# A nanobody against an Ig-like protein from Mucilaginibacter yixingensis

A tryptophan on a β-strand is the landmark of this site, with threonines, valines and a lysine around it. The target is Ig-like protein group 2 from Mucilaginibacter yixingensis, possibly just one domain of it, and the binder is a 112-residue nanobody. All structures and binding effects here are computational predictions, with no experimental measurements behind them.

Target sequence: MKVKRIYGILFLILMIGAFSCQKADLQSVLQSISFNDQTLNLKVGDTQTLKPVFTPDSFSTLPVVWSTGDESVVTVSQTGIIYATSPGTTWVSVKDKNSATKGKLVIVVTN

Starting nanobody: EVQLVESGGGLVQAGGSLRLSCVASGIDFDSFALAWYRQPPGNERDWVATIFGSDEYYADSVKGRFTVSRDNAKNTLYLQMNSLEPEDTATYYCWDVWGPIWGQGTLVTVSS

A model of the two together, with the target as the first chain:
Amino acid sequence: MKVKRIYGILFLILMIGAFSCQKADLQSVLQSISFNDQTLNLKVGDTQTLKPVFTPDSFSTLPVVWSTGDESVVTVSQTGIIYATSPGTTWVSVKDKNSATKGKLVIVVTN
Amino acid sequence: EVQLVESGGGLVQAGGSLRLSCVASGIDFDSFALAWYRQPPGNERDWVATIFGSDEYYADSVKGRFTVSRDNAKNTLYLQMNSLEPEDTATYYCWDVWGPIWGQGTLVTVSS
């Protein structure tokens, strides 16, 4: 009886330990950068600060790089402020500086 | 590799209609934002319309006359152009918003 209880406890501790390692690995890795909407429609001359969502949100203070697909349609600052320059459709992206993880948003500019 | 092929251009009288097609290959068509642009003779390229998912966007100059649509089974983007005006004369291009890929264009001439 005592020997069976000891083995049962050791088995449960091993299963808990393995499960905890999997959980810790997910919390230590940036999984995605996204936007709440997949498109944003602006008028020429509009400006807006983009607010990307990091998963997990503990990564929200990481250094990022902002890019636009077409500066003649929309510009983006390195702080995520966009300016709508002329009618058209392009994208803005935000990328983790140190990984390939990025999020993209379609920008449609109308008059 | 993304490839875009436009067709359906031609000569039409003012008030007439045309439907342009853009066949796309090498993309996940359902997740792509696709656009129509046009370049009038001697002028810069102008945005016409965009479709992304179920969302459709139009330039003011074509709103109410042009309709963008897509057929996902055929990987094809359409531009239905009604009530054509001489000012609509241009080479029309299909464009993949996510990449630098332009089609070769199809010429539309609207005679007065």

Numbering is sequential along each chain and follows no antibody scheme. The nanobody initially covers the strand carrying the target's T89, T90 and W91, and reaches across K104, V106 and V108 to T39 and N41. Every substitution is made in the binder. Each mutant is built on and compared with the parent, the best design so far.

Mutant 1 combines F52I and V97T. In CDR2, F52 rests against the target's Q38, T39 and V106. In CDR3, V97 lies on the target's T89 and T90, and its backbone hydrogen-bonds to W91. The predicted grip neither tightens nor loosens appreciably, so the parent stays. I52 only grazes the target, T97 keeps just T89, and the binder's W98 leaves W91. A new hydrogen bond from the binder's Y57 to the target's N41 may offset these losses.

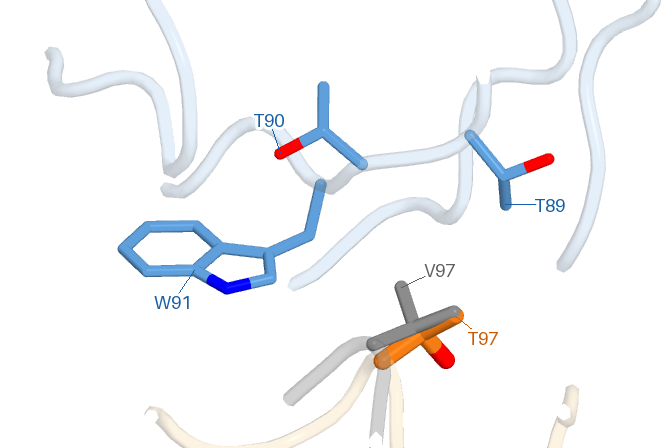
V97T beside the target's T89, T90 and W91, with the old side chain gray, the new one orange and target residues blue. Only one of the repeated predictions is pictured each time, with dashes for its possible hydrogen bonds; the text counts only contacts that most of the models share.

Mutant 2 carries Y57D. This CDR2 tyrosine hydrogen-bonds to the target's T39 and leans on N41 and V108. The complex is predicted to form far less readily, and the parent stands. The mutant has no reliable placement on the target. Aspartate probably fails to cover what the ring covered, and it brings a charge close to a hydrophobic valine.

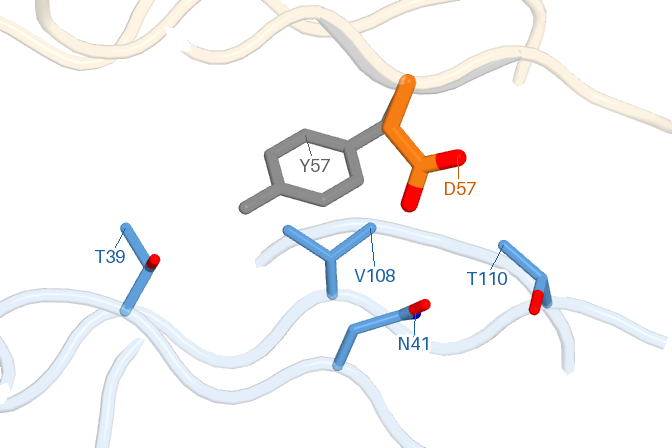
Y57D, laid onto the parent's pose, with the target's T39, N41, V108 and T110.

Mutant 3 has Y57S, which trades the same ring over the target's T39, N41 and V108 for a short alcohol. Against the parent, predicted affinity falls sharply, and the substitution is dropped. The binding mode is again uncertain. Serine is neutral and still has a hydroxyl, which suggests that tyrosine's reach and flat surface are what matter.

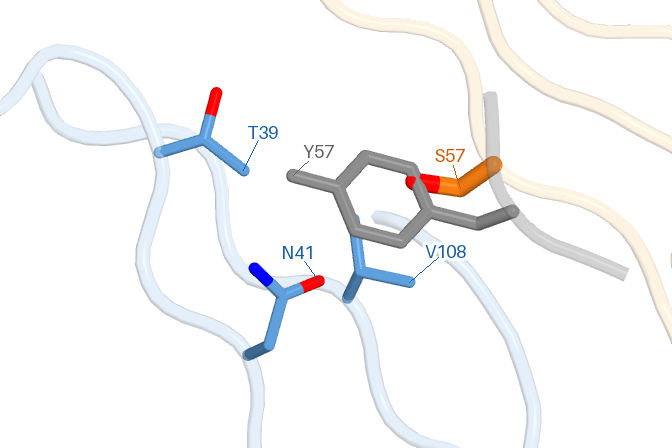
Y57S with the target's T39, N41 and V108.

Mutant 4 pairs D55I with V97F. D55, in CDR2, only brushes the target's T39, while V97 sits on T89 and T90 with its backbone bonded to W91. The modelled interface is much less stable, and neither change is kept. No dependable pose emerges. Phenylalanine may be too bulky to lie so near the strand, but losing the aspartate could also be responsible.

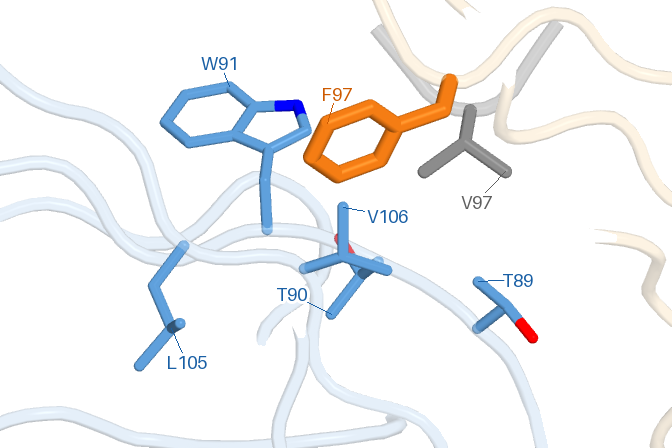
V97F with the target's T89, T90, W91, L105 and V106.

Mutant 5 makes T50S in CDR2, where the threonine both hydrogen-bonds to the target's T89 and presses against it. The model estimates diminished binding, so T50 stays. The mutant cannot be positioned with confidence. Serine keeps the hydroxyl and lacks only a methyl group, which presumably fills space and helps aim the hydrogen bond.

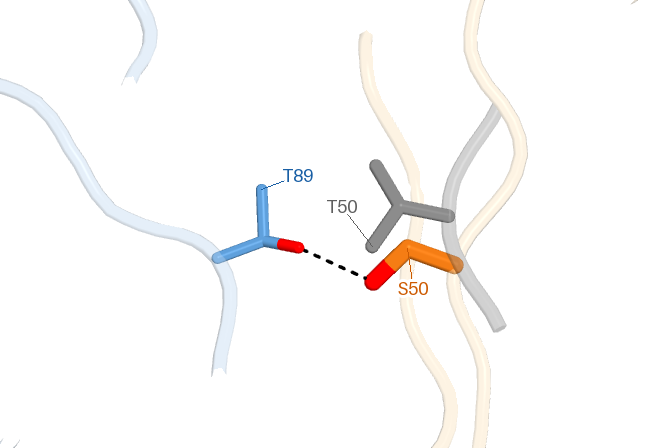
T50S next to the target's T89.

Mutant 6 introduces F32A in CDR1, at a phenylalanine with no persistent target contact. The predicted grip tightens greatly, and this mutant becomes the parent. A32 makes no lasting contact either. Elsewhere, the binder's Y57 takes over from F52 in packing against the target's T39. So small a shift does not explain the gain, though removing the ring may let the loops settle differently.

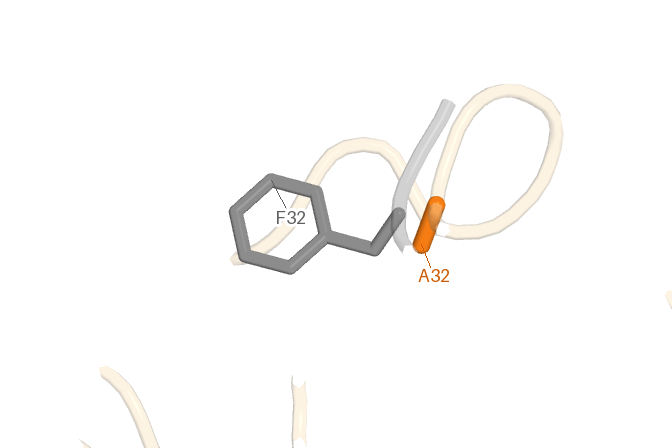
F32A, with no target residue near enough to be drawn.

Mutant 7 adds F52V and P100D to the F32A parent. F52 now lies against the target's Q38 and V106, and P100, in CDR3, has no consistent contact. The complex is expected to form more readily, and both substitutions are carried forward. V52 settles on T39, while D100 rests against W91 and hydrogen-bonds to it, as a carboxylate can with an indole NH.

The binder also shifts more widely. Its A33 meets the target's V106, Y57 moves from T39 toward T110, and framework D60 hydrogen-bonds to N111, while W47 lets go of V108 and T110. Either substitution, or both, could account for the gain.

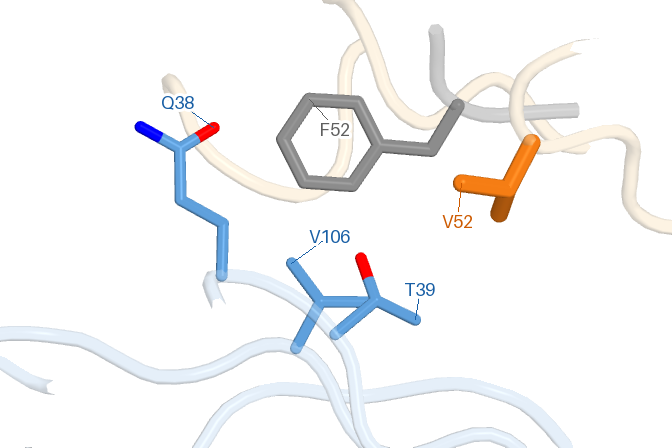
F52V with the target's Q38, T39 and V106.

Mutant 8 carries Y57F, removing the hydroxyl from a ring that now covers the target's N41, V108 and T110. Predicted affinity stays near the parent's, and tyrosine is retained. F57 covers the same residues. Together with the aspartate and serine results, this points to the ring as the useful part and the hydroxyl as dispensable.

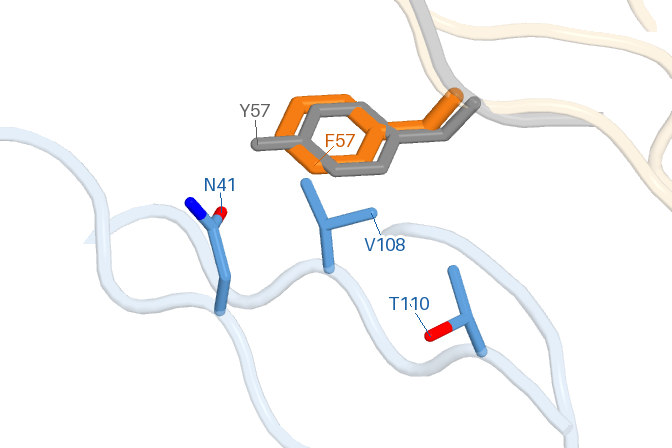
Y57F over the target's N41, V108 and T110.

Mutant 9 has Y57T, placing a short branched side chain where the ring spans the target's N41, V108 and T110. The computed interface is less stable, so the parent is unchanged. T57 still meets V108 and T110 but loses N41. Threonine seems to supply some of the packing while being too small to bridge the patch.

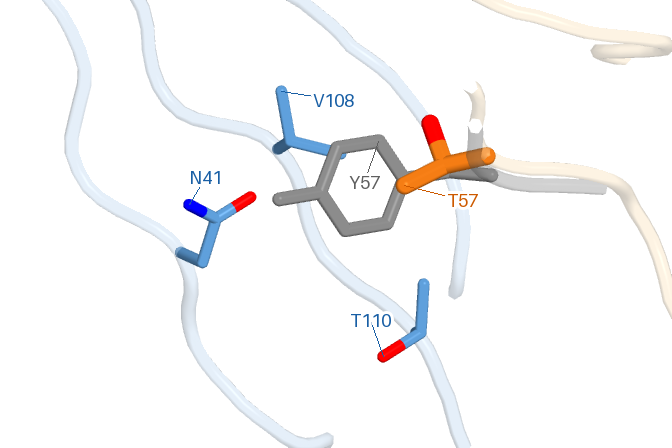
Y57T with the target's N41, V108 and T110.

Mutant 10 combines T50H and G99M. T50 is bonded to and nestled against the target's T89, whereas G99, in CDR3, scarcely reaches K104. Estimated binding is greatly diminished, and both changes are discarded. The prediction settles on no convincing arrangement. Histidine could crowd T89, or methionine could deny the loop a shape that glycine allows; the pair cannot tell us which.

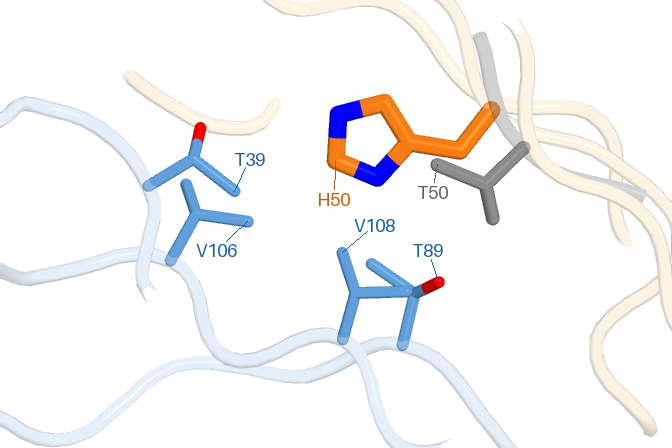
T50H with the target's T39, T89, V106 and V108.

Mutant 11 makes T50I alone, again at the threonine that packs and hydrogen-bonds with the target's T89. The modelled grip loosens severely, and the parent stands. There is no trustworthy pose to inspect. Isoleucine keeps the branching but is larger and has no hydroxyl. Read alongside serine, it suggests that this position needs both threonine's shape and its polarity.

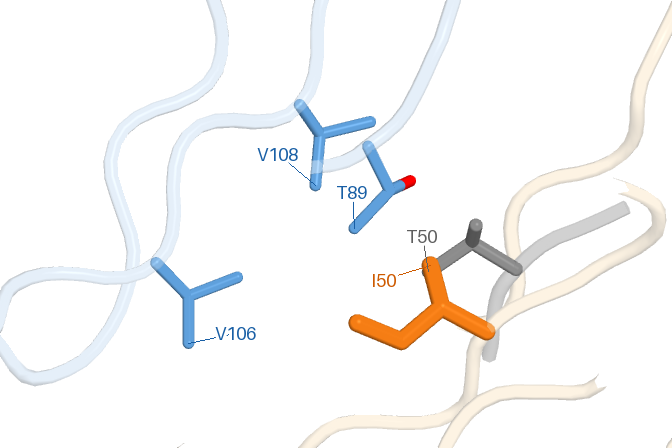
T50I with the target's T89, V106 and V108.

Mutant 12 carries D100S, at the aspartate that lies against the target's W91 and hydrogen-bonds to it. The complex is predicted to form about as readily, and D100 stays. Serine keeps the hydrogen bond without the packing, so a negative charge appears unnecessary. Elsewhere, the binder's W47 regains the target's V108 and T110, Y57 returns from T110 to T39, and the V52–T39 and D60–N111 contacts lapse. These exchanges may roughly cancel.

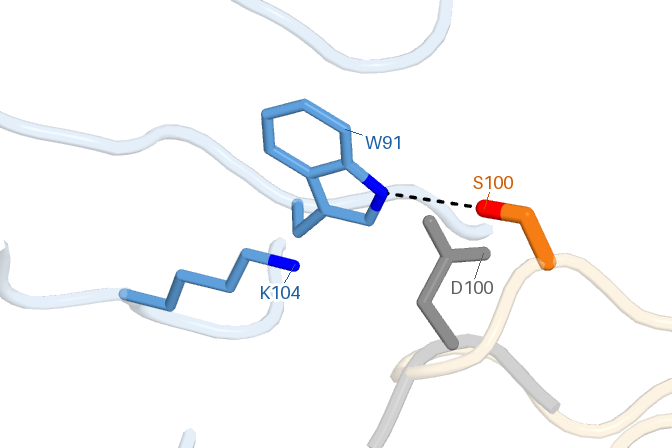
D100S near the target's W91 and K104.

Mutant 13 introduces W98A in CDR3. This tryptophan began against the target's W91, K104 and V106, but in the current parent it rests only on V106. The substitution raises predicted affinity and joins the parent. The backbone of A98 hydrogen-bonds to K104, while the binder's D100 loses its hydrogen bond to W91. The large ring was perhaps contributing little and keeping the main chain from a closer approach.

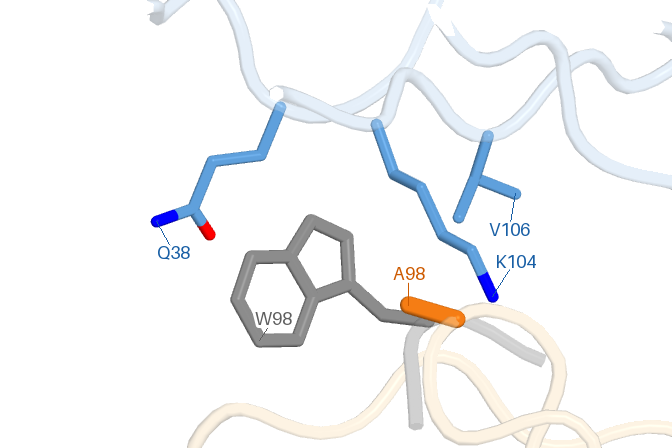
W98A with the target's Q38, K104 and V106.

Mutant 14 has D100N, converting the carboxylate that still rests on the target's W91 into an amide. The interface is predicted to be less stable, and aspartate is retained. N100 only skims W91 and K104. Weaker packing is a plausible cause. Lost charge alone is a doubtful explanation, since neutral serine was tolerated, although that was before W98A.

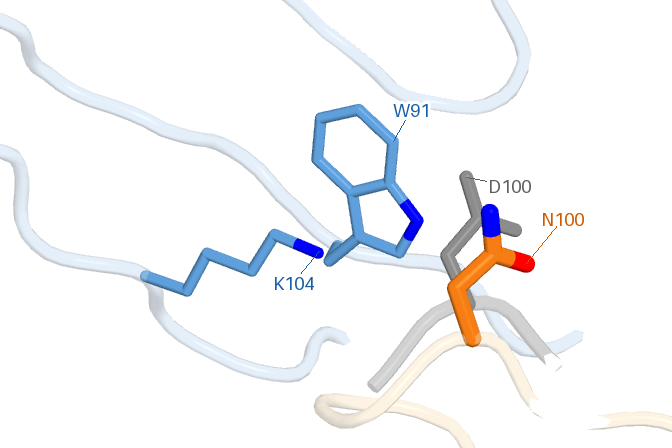
D100N near the target's W91 and K104.

Mutant 15 makes V97G, removing a side chain that now fits against the target's T89, T90 and V106. The model estimates a large loss of binding, so valine stays. G97 makes only glancing contact with W91, K104 and V106, though the binder's D100 recovers its hydrogen bond to W91. Glycine probably leaves a hollow and a floppier loop. Threonine, which has valine's shape, was tolerated in mutant 1.

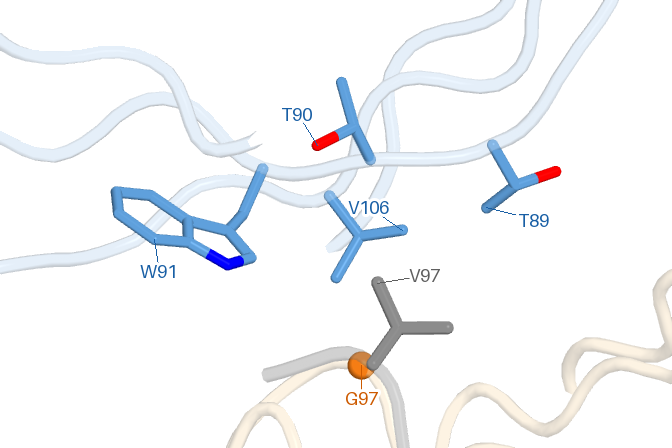
V97G with the target's T89, T90, W91 and V106.

Mutant 16 carries A33L, enlarging a CDR1 alanine that touches the target's V106. The predicted grip loosens, and the substitution is not kept. Leucine reaches Q38 and T39 as well as V106, but the binder's W95 comes off the target's T89. The extra bulk may prop the surfaces apart, gaining contact at the edge at the expense of the center.

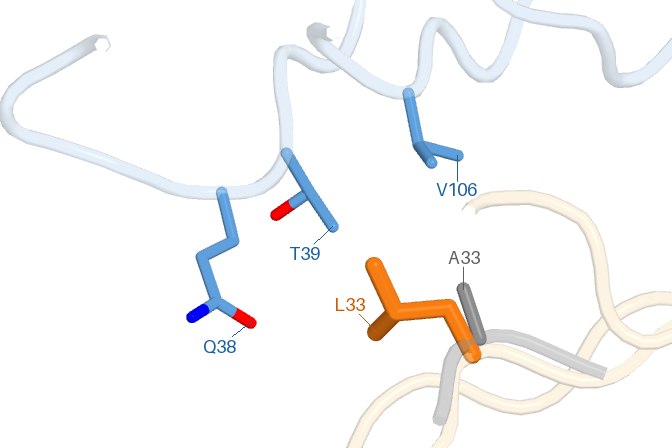
A33L with the target's Q38, T39 and V106.

Mutant 17 pairs V52E with D100L. V52 sits on the target's T39, and D100 on its W91. The complex is expected to form much less readily, and the parent stays. The docking is too uncertain to yield contacts. Glutamate might bury a charge where only hydrophobic residues have served, and leucine removes a polar group beside W91, but their effects cannot be separated.

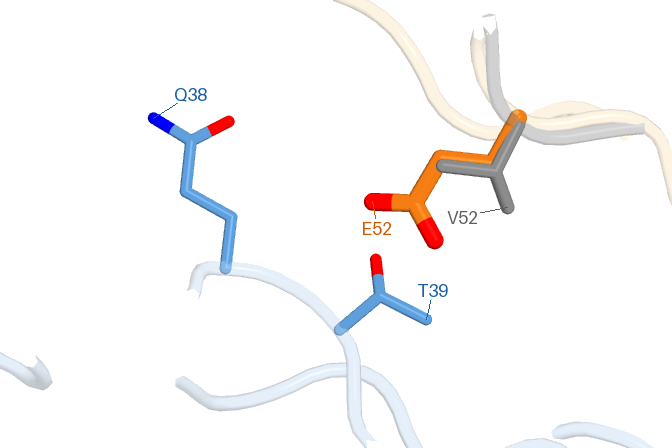
V52E, laid onto the parent's pose, with the target's Q38 and T39.

Mutant 18 has T50W, putting the largest side chain where threonine touches and hydrogen-bonds to the target's T89. Relative to the parent, computed affinity drops steeply, and T50 is kept. No credible pose is found. An indole is unlikely to fit a space that seems to suit threonine so closely.

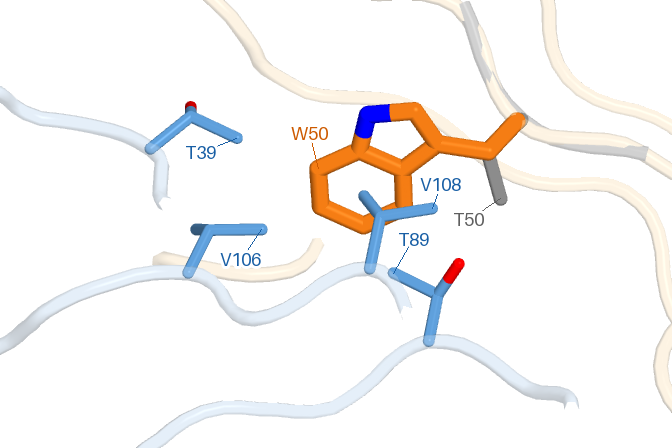
T50W, laid onto the parent's pose, with the target's T39, T89, V106 and V108.

The best design overall is mutant 13, carrying F32A, F52V, W98A and P100D. It is predicted to bind far better than the starting nanobody, and its interface is modelled with confidence.

Final nanobody: EVQLVESGGGLVQAGGSLRLSCVASGIDFDSAALAWYRQPPGNERDWVATIVGSDEYYADSVKGRFTVSRDNAKNTLYLQMNSLEPEDTATYYCWDVAGDIWGQGTLVTVSS

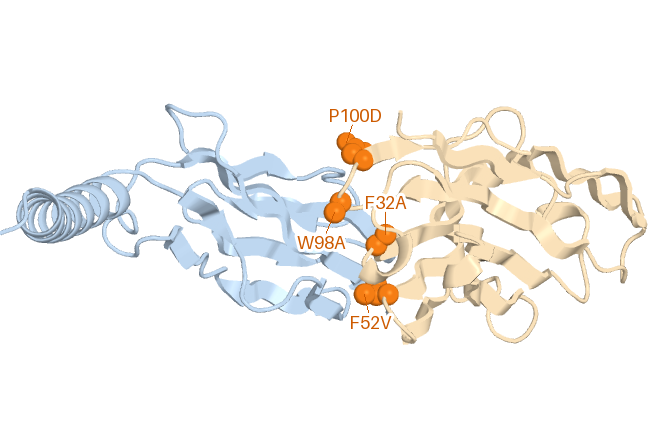
The final complex, with the target pale blue, the binder pale orange and the side chains that differ from the start as orange spheres.

The predictions favor a binder that fits closely around the target's T89. The binder's T50 and framework W47 hydrogen-bond to that residue, Y37 bonds to its backbone, and W95 and V97 cover it and T90. Y37, W47 and W95 were never varied, so their importance is inferred from contacts alone. Position 50 favors threonine over both smaller and larger replacements, and position 97 favors a compact branched side chain.

Over the target's N41, V108 and T110, the predictions favor an aromatic ring at binder position 57, either tyrosine or phenylalanine. Alanine is preferred at 32, at 33 beside the target's V106, and at 98, where the backbone bonds to K104. Valine at 52 with aspartate at 100 works well against the target's T39 and W91, and serine at 100 did about as well when tried.

The changes to avoid, by these predictions, are replacing T50, shortening 57, using glycine at 97, enlarging 33 to leucine and using asparagine at 100. Histidine at 50, glutamate at 52, isoleucine at 55, phenylalanine at 97, methionine at 99 and leucine at 100 are suspect, but each was tested only in a pair.